The target was a helix-turn-helix domain-containing protein from Trueperella: MKKTTNRHWRYSVKLASNEAFRTFLDFRGMSYRELAEKAGCSKALIGFLAAGKVTHTSDSIAKGIAKALDVPLGALFLPEVSTVSQVSSGKVSAS

The starting binder was a nanobody of 113 residues: QVQLQESGGGLVQAGGSLRLSCAASGNGFSRYAMGWYRQAPGKEREFVAAISARGFPVYADSVKGRFTISRDNAKNTVYLQMNSLKPEDTAVYYCASGRLSYWGQGTQVTVSS

Folding the sequences together gives this model.
Amino acid sequence: MKKTTNRHWRYSVKLASNEAFRTFLDFRGMSYRELAEKAGCSKALIGFLAAGKVTHTSDSIAKGIAKALDVPLGALFLPEVSTVSQVSSGKVSAS
Amino acid sequence: QVQLQESGGGLVQAGGSLRLSCAASGNGFSRYAMGWYRQAPGKEREFVAAISARGFPVYADSVKGRFTISRDNAKNTVYLQMNSLKPEDTAVYYCASGRLSYWGQGTQVTVSS
């Protein structure tokens, strides 16, 4: 099977802990729908992140989630550099 | 209605320790996440720590390894054990329930060099 990684060098970020994510949601008293609306993503993605069914998302969505929950990005997501440099094109020369 | 009462602040030398308490009155304490914010003069309020109803703690990076949050549901109380204190920890510390619409007066923590 051929996988076409598309023409982008975009990085994804990893949710550090789904239990921490749920704790922040509860602490803010925010529903999955409310967070999705503020972060500009689907309710389904929020639910998958909270359940641990999805562990990665775009940098844009991660920043939106952190802003909506009023916490630093690093409290929820691992730094971009540690997650992705091997995936796109694979060669460090492209960094 | 939930009422929150912070206590345990004070003046302490750098490297020292303090334990803050937040006593809650009213129903539902054990069902909600509880936590702490702080605000230093001239700065925006910042998240410090929270603990889920089941006891799972989360921390701001700046306090990880130095602060420990815990809760005692029998006493309706949340604790913040603050070790290895630094001058930049100087702030008013506010307890919050699982909803951010409530604040008390806070408790002042001052860390001197």
């Amino acid at each position: 099977m051929k996988k076409t990684t598309n023409r982008h060098w975009r990085y994804s970020v990893k949710l550090a802990s789904n239990e921490a994510f749920r704790t922040f949601l509860d602490f803010r008293g925010m529903s999955y729908r409310e967070l999705a609306e503020k972060a500009g993503c689907s309710k389904a993605l929020i639910g998958f992140l909270a359940a641990g069914k999805v562990t990665h998302t775009s940098d844009s969505i991660a920043k939106g989630i952190a802003k909506a929950l009023d916490v630093p990005l690093g409290a929820l997501f691992l730094p971009e550099v540690s997650t992705v440099s091997q995936v796109s094109s694979g060669k460090v020369s492209a960094s | 209605q939930v009422q929150l009462q912070e206590s345990g602040g004070g003046l302490v030398q750098a490297g020292g320790s303090l334990r803050l308490s937040c006593a809650a009155s009213g129903n539902g304490f054990s069902r909600y996440a509880m936590g702490w914010y702080r605000q230093a003069p001239g700065k925006e309020r910042e998240f410090v720590a929270a603990i889920s109803a089941r006891g799972f703690p989360v921390y701001a990076d700046s306090v990880k390894g130095r602060f420990t949050i815990s809760r005692d549901n029998a006493k309706n109380t949340v604790y913040l054990q603050m070790n290895s204190l630094k001058p930049e920890d100087t702030a008013v510390y506010y307890c919050a329930s699982g909803r951010l619409s409530y604040w008390g007066q806070g408790t002042q923590v001052t860390v001197s060099s």

The site centered on a target helix carrying E19, A20, T23, F24, D26, F27 and R28. The binder's A33, Y37, F47 and A50 gathered around target F27, while its CDR2 residues F56 and V58 lay near target A20. Numbering runs sequentially along each chain, not by an antibody scheme. All structures and binding outcomes here were computed predictions, not measurements.

The first candidate combined the binder mutations F56E, G98S and L100I, and was predicted to hurt binding badly. The F56 ring had rested against target E19 and A20, and the variant could no longer be placed reliably. A glutamate there may have repelled E19, though the two CDR3 mutations could also have contributed.

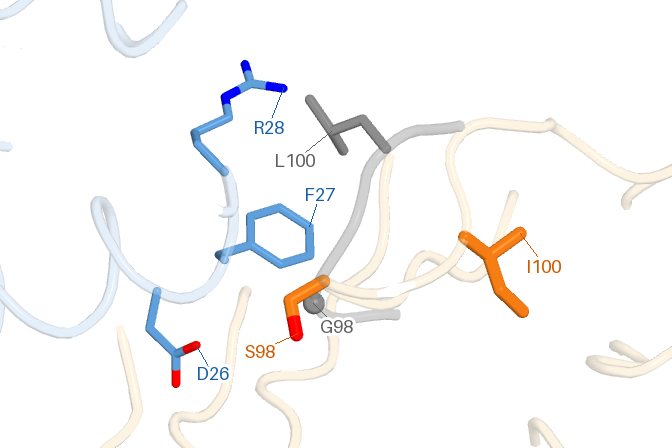
G98S and L100I overlaid on the earlier pose near target D26, F27 and R28, with old side chains gray, new ones orange and target residues blue. In every panel, a dashed line is a polar contact in that particular model; the text counts only contacts that most of the models share.

With F56L and L100I, the binder was expected to bind much less tightly. No convincing complex emerged. Since L100 had made no stable contact, suspicion fell on position 56, where leucine kept the hydrophobic character but lacked the broad, flat ring.

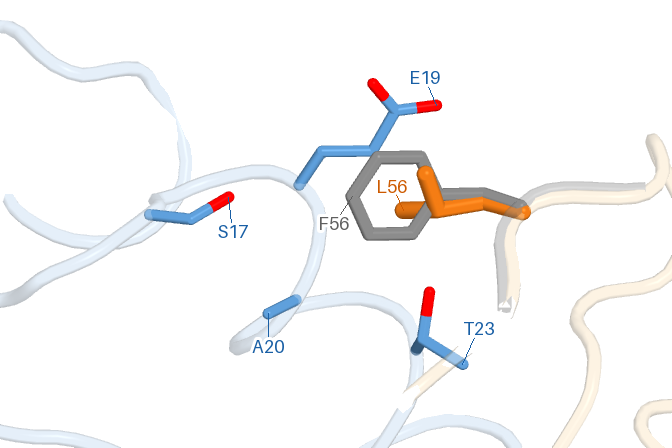
F56L overlaid on the earlier pose beside target E19 and A20.

For the Y32R, F56R and G98S variant, predicted binding deteriorated sharply. Arginines might in principle have paired with target D26, which Y32 had grazed, and E19, beside F56. Yet the pose became uncertain, suggesting that opposite charges were not enough.

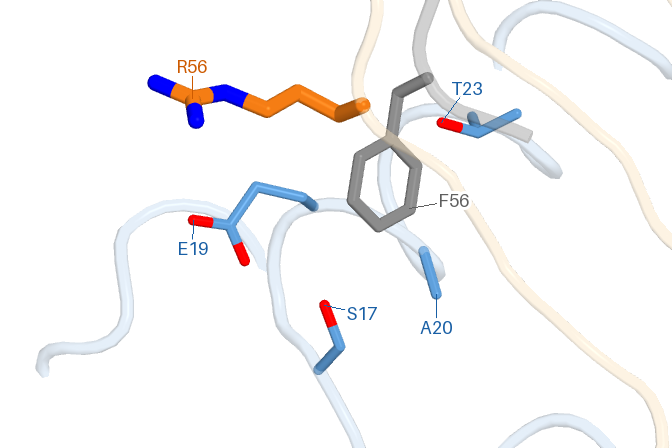
F56R beside target S17, E19, A20 and T23.

With A50F, S97I and G98L in place, the modelled binder bound far worse. A50 had sat against target F27, which S97 and G98 also brushed. Three larger side chains plausibly crowded that ring, and no dependable pose remained.

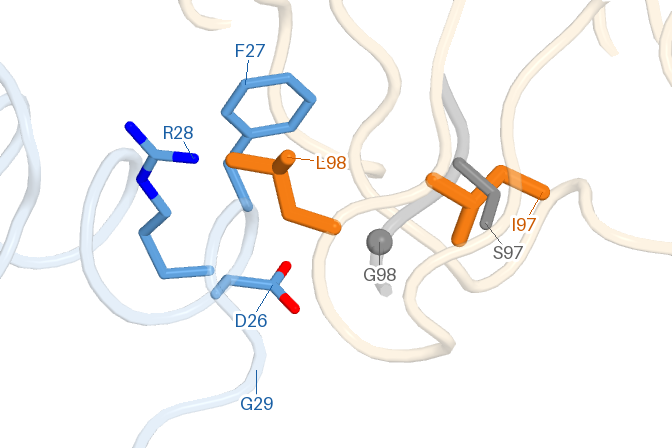
G98L and S97I overlaid on the earlier pose near target D26 through G29.

The G35S, V58F and S97Y change hurt predicted binding severely. V58 had fitted against target A20, T23 and F24, while G35 and S97 skimmed F27. Again every side chain grew and the placement became unclear, perhaps for lack of room.

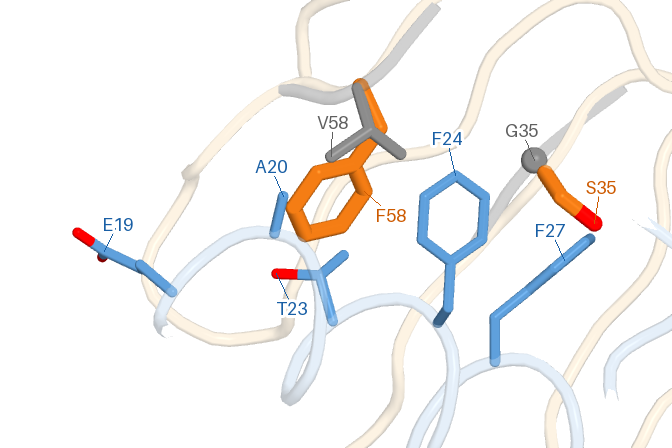
V58F and G35S overlaid on the earlier pose near target A20, T23, F24 and F27.

With G35Y, I51R and S52A, much weaker binding was expected, so the starting sequence remained the working design. S52 had leaned on target T23, which I51 only grazed. Trimming that serine or putting tyrosine beside target F27 could have disturbed the fit, but there was no reliable pose to inspect.

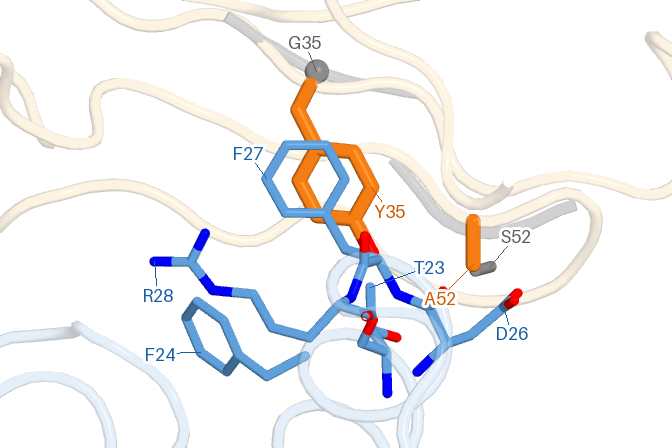
G35Y and S52A overlaid on the earlier pose near target T23 and F27.

For the M34T, L100N and S101R variant, computed binding improved, and it became the working design. N100 lightly touched target F27 and R28, where leucine had made no lasting contact. T34 grazed F27 as methionine had, R101 stayed unengaged, and binder Y37 lost its packing against R28. These contacts did not readily explain the gain.

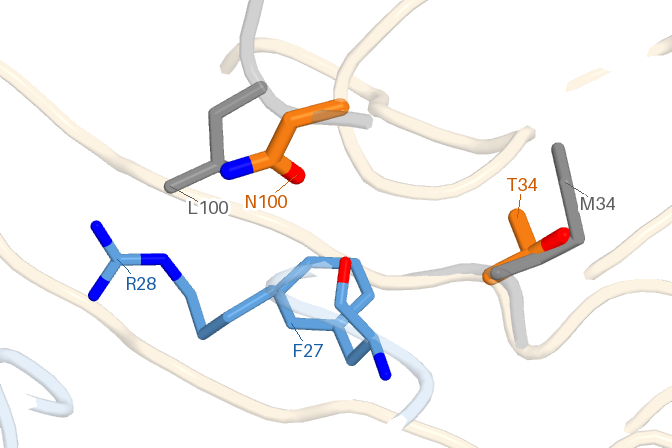
L100N and M34T beside target F27 and R28.

Once F56L, R99L and N100S were introduced, the binder was predicted to hold the target far less well. L56 kept target E19 but lost A20. R99 had formed a salt bridge with target D26 and rested on G29, whereas neither L99 nor S100 held any contact. The binder shifted toward target D70, P72 and A75, and its F47 and A50 came off F27.

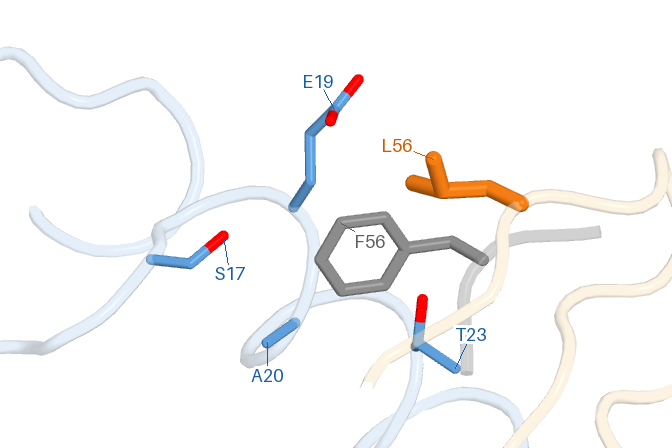
F56L beside target S17, E19, A20 and T23.

The F56Y and R99I change was predicted to hurt binding. Tyrosine preserved the packing against target E19 and A20 and added a hydrogen bond to S17. I99, however, gave up arginine's contacts with target D26 and G29, which seemed the likelier cost.

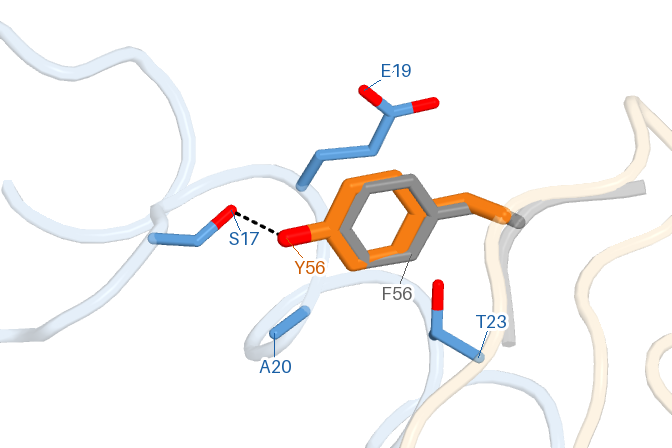
F56Y beside target S17, E19 and A20.

With A33G, S52E and F56D, the binder was expected to bind far less tightly. A33 had packed against target D26 and F27, and glycine removed its methyl group. The other mutations put acids near a helix already bearing E19 and D26. Lost packing and repulsion could both explain why no clear pose survived.

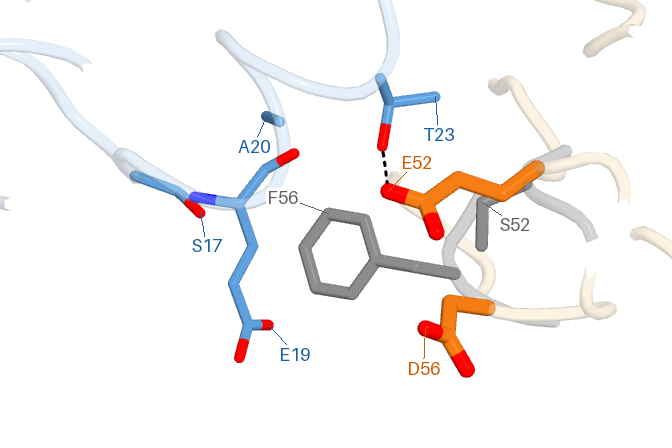
F56D and S52E beside target E19, A20 and T23.

For the G35D and F56L variant, modelled binding fell steeply. The complex became uncertain. Besides removing the ring beside target A20, this candidate put a charge near target F27, where burying it would probably be costly.

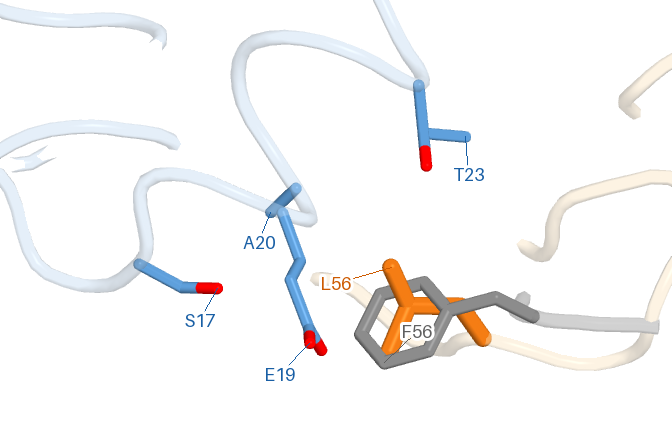
F56L with target E19, A20 and T23.

Carrying G35A, F56L and R99I, the binder was computed to bind far worse. It found no trustworthy placement. R99I had accompanied a milder loss when paired with F56Y, so the extra damage plausibly came from the missing ring, the added methyl near target F27, or both.

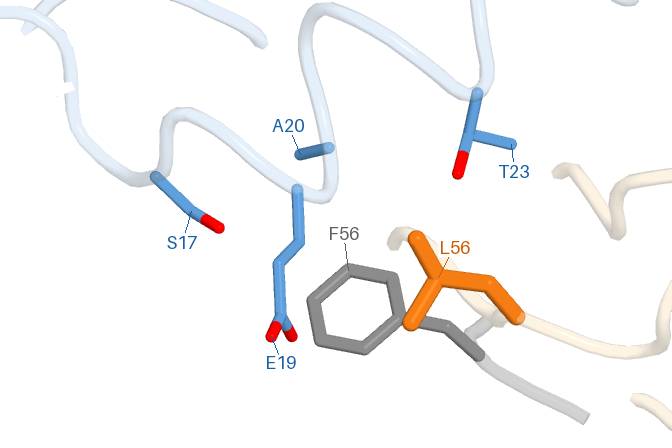
F56L near target S17, E19 and A20.

The R99Y and N100L change helped predicted binding, and both mutations entered the working design. Y99 kept the contact with target G29 despite losing the salt bridge to D26. L100 now packed against target F27 and R28, which asparagine had only brushed, although binder A96 lost its contact with F27. The salt bridge was evidently dispensable here, perhaps because packing compensated.

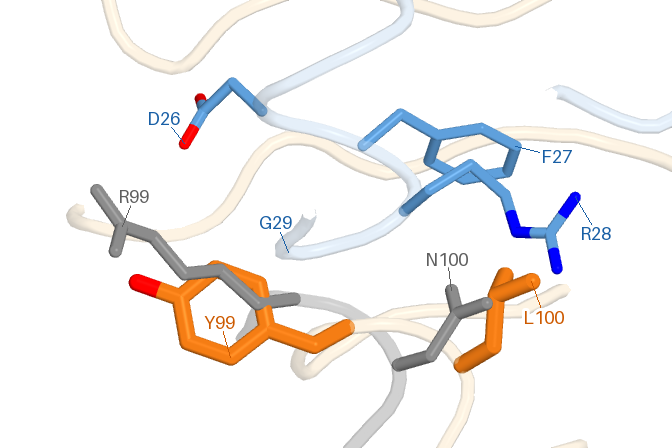
R99Y and N100L beside target D26, F27, R28 and G29.

With F56N, Y59E and Y99F, the expected binding was much weaker. The original residues had respectively covered target E19 and A20, grazed A75 and rested on G29. Small, polar asparagine seemed a poor substitute for F56, but without a credible pose the cause stayed open.

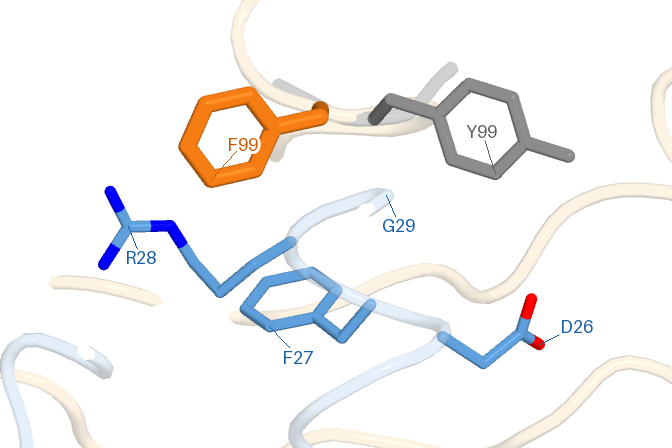
Y99F overlaid on the earlier pose near target D26 through G29.

For the G98P and Y99G variant, predicted binding deteriorated greatly. Proline gained packing against target F27, but G99 lost the contact with target G29, and binder L100 no longer packed against F27 and R28. Moving the flexible glycine along and adding a rigid proline may have reshaped CDR3.

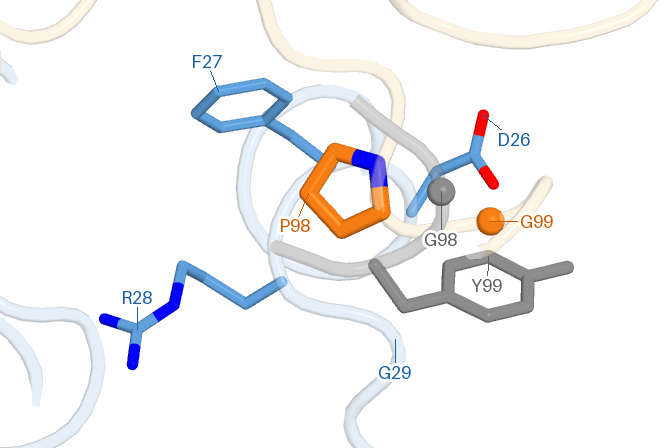
Y99G and G98P beside target F27, R28 and G29.

With G35A, Y59H and L100I in place, the binder fared far worse in predicted binding. It could not be positioned with any certainty. Isoleucine branches closer to the backbone than leucine and may have fitted target F27 and R28 poorly, or A35 may have crowded F27. Y59 had only skimmed target A75.

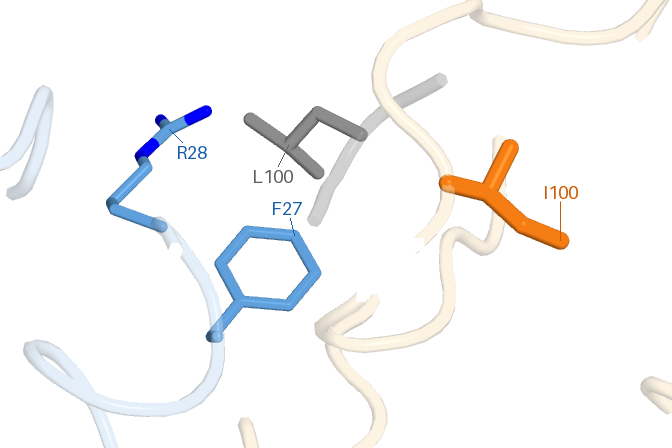
L100I beside target F27 and R28.

The G55R, Y59S and L100N change helped computed binding, and this candidate became the working design. R55, like glycine, made no stable contact, S59 still grazed target A75, and N100 touched F27 and R28 more lightly than leucine had. The contacts left this improvement unexplained.

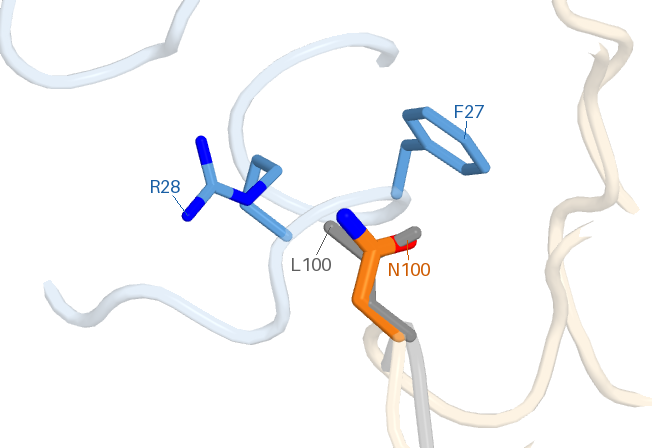
L100N beside target F27 and R28.

That candidate was the best overall, with a confidently modelled interface and far better predicted binding than the start. It carried M34T, G55R, Y59S, R99Y, L100N and S101R: QVQLQESGGGLVQAGGSLRLSCAASGNGFSRYATGWYRQAPGKEREFVAAISARRFPVSADSVKGRFTISRDNAKNTVYLQMNSLKPEDTAVYYCASGYNRYWGQGTQVTVSS

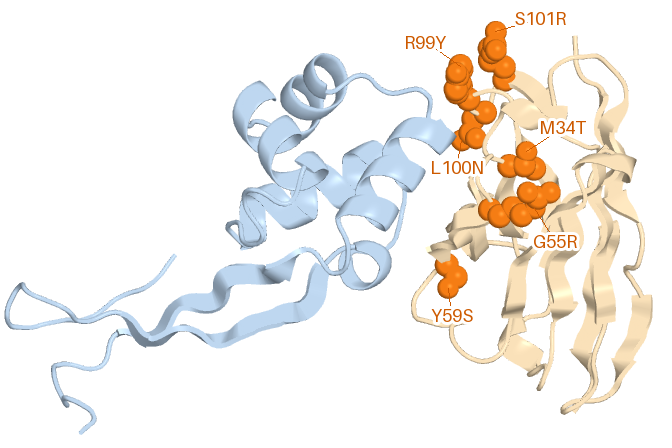
The final complex, with the target pale blue, the binder pale orange and side chains that differ from the start as orange spheres.

So what did this target want from a binder? The predictions favored a hydrophobic cradle for target F27, built from small A33 and A50 and aromatic Y37 and F47. Along the helix, they favored binder F56 against target E19 and A20, and compact V58 against A20, T23 and F24. Binder F47 also reached target F24, V71 and P72, while binder A60 and D61 met P72 and G74, respectively.

In CDR3, the favored designs had tyrosine or arginine at 99, either able to reach target G29, and the final Y99 also rested on R28. Position 100 seemed to depend on context, since both asparagine and leucine appeared in improvements.

The predictions disfavored candidates that replaced F56, with the mildest loss in the one that kept an aromatic ring. They also disfavored those that replaced G35 or G98, or added bulk at 50, 58 or 97. Because mutations always came in groups, these preferences remained inferences, but together they pointed to keeping a ring beside target A20 and leaving room for target F27.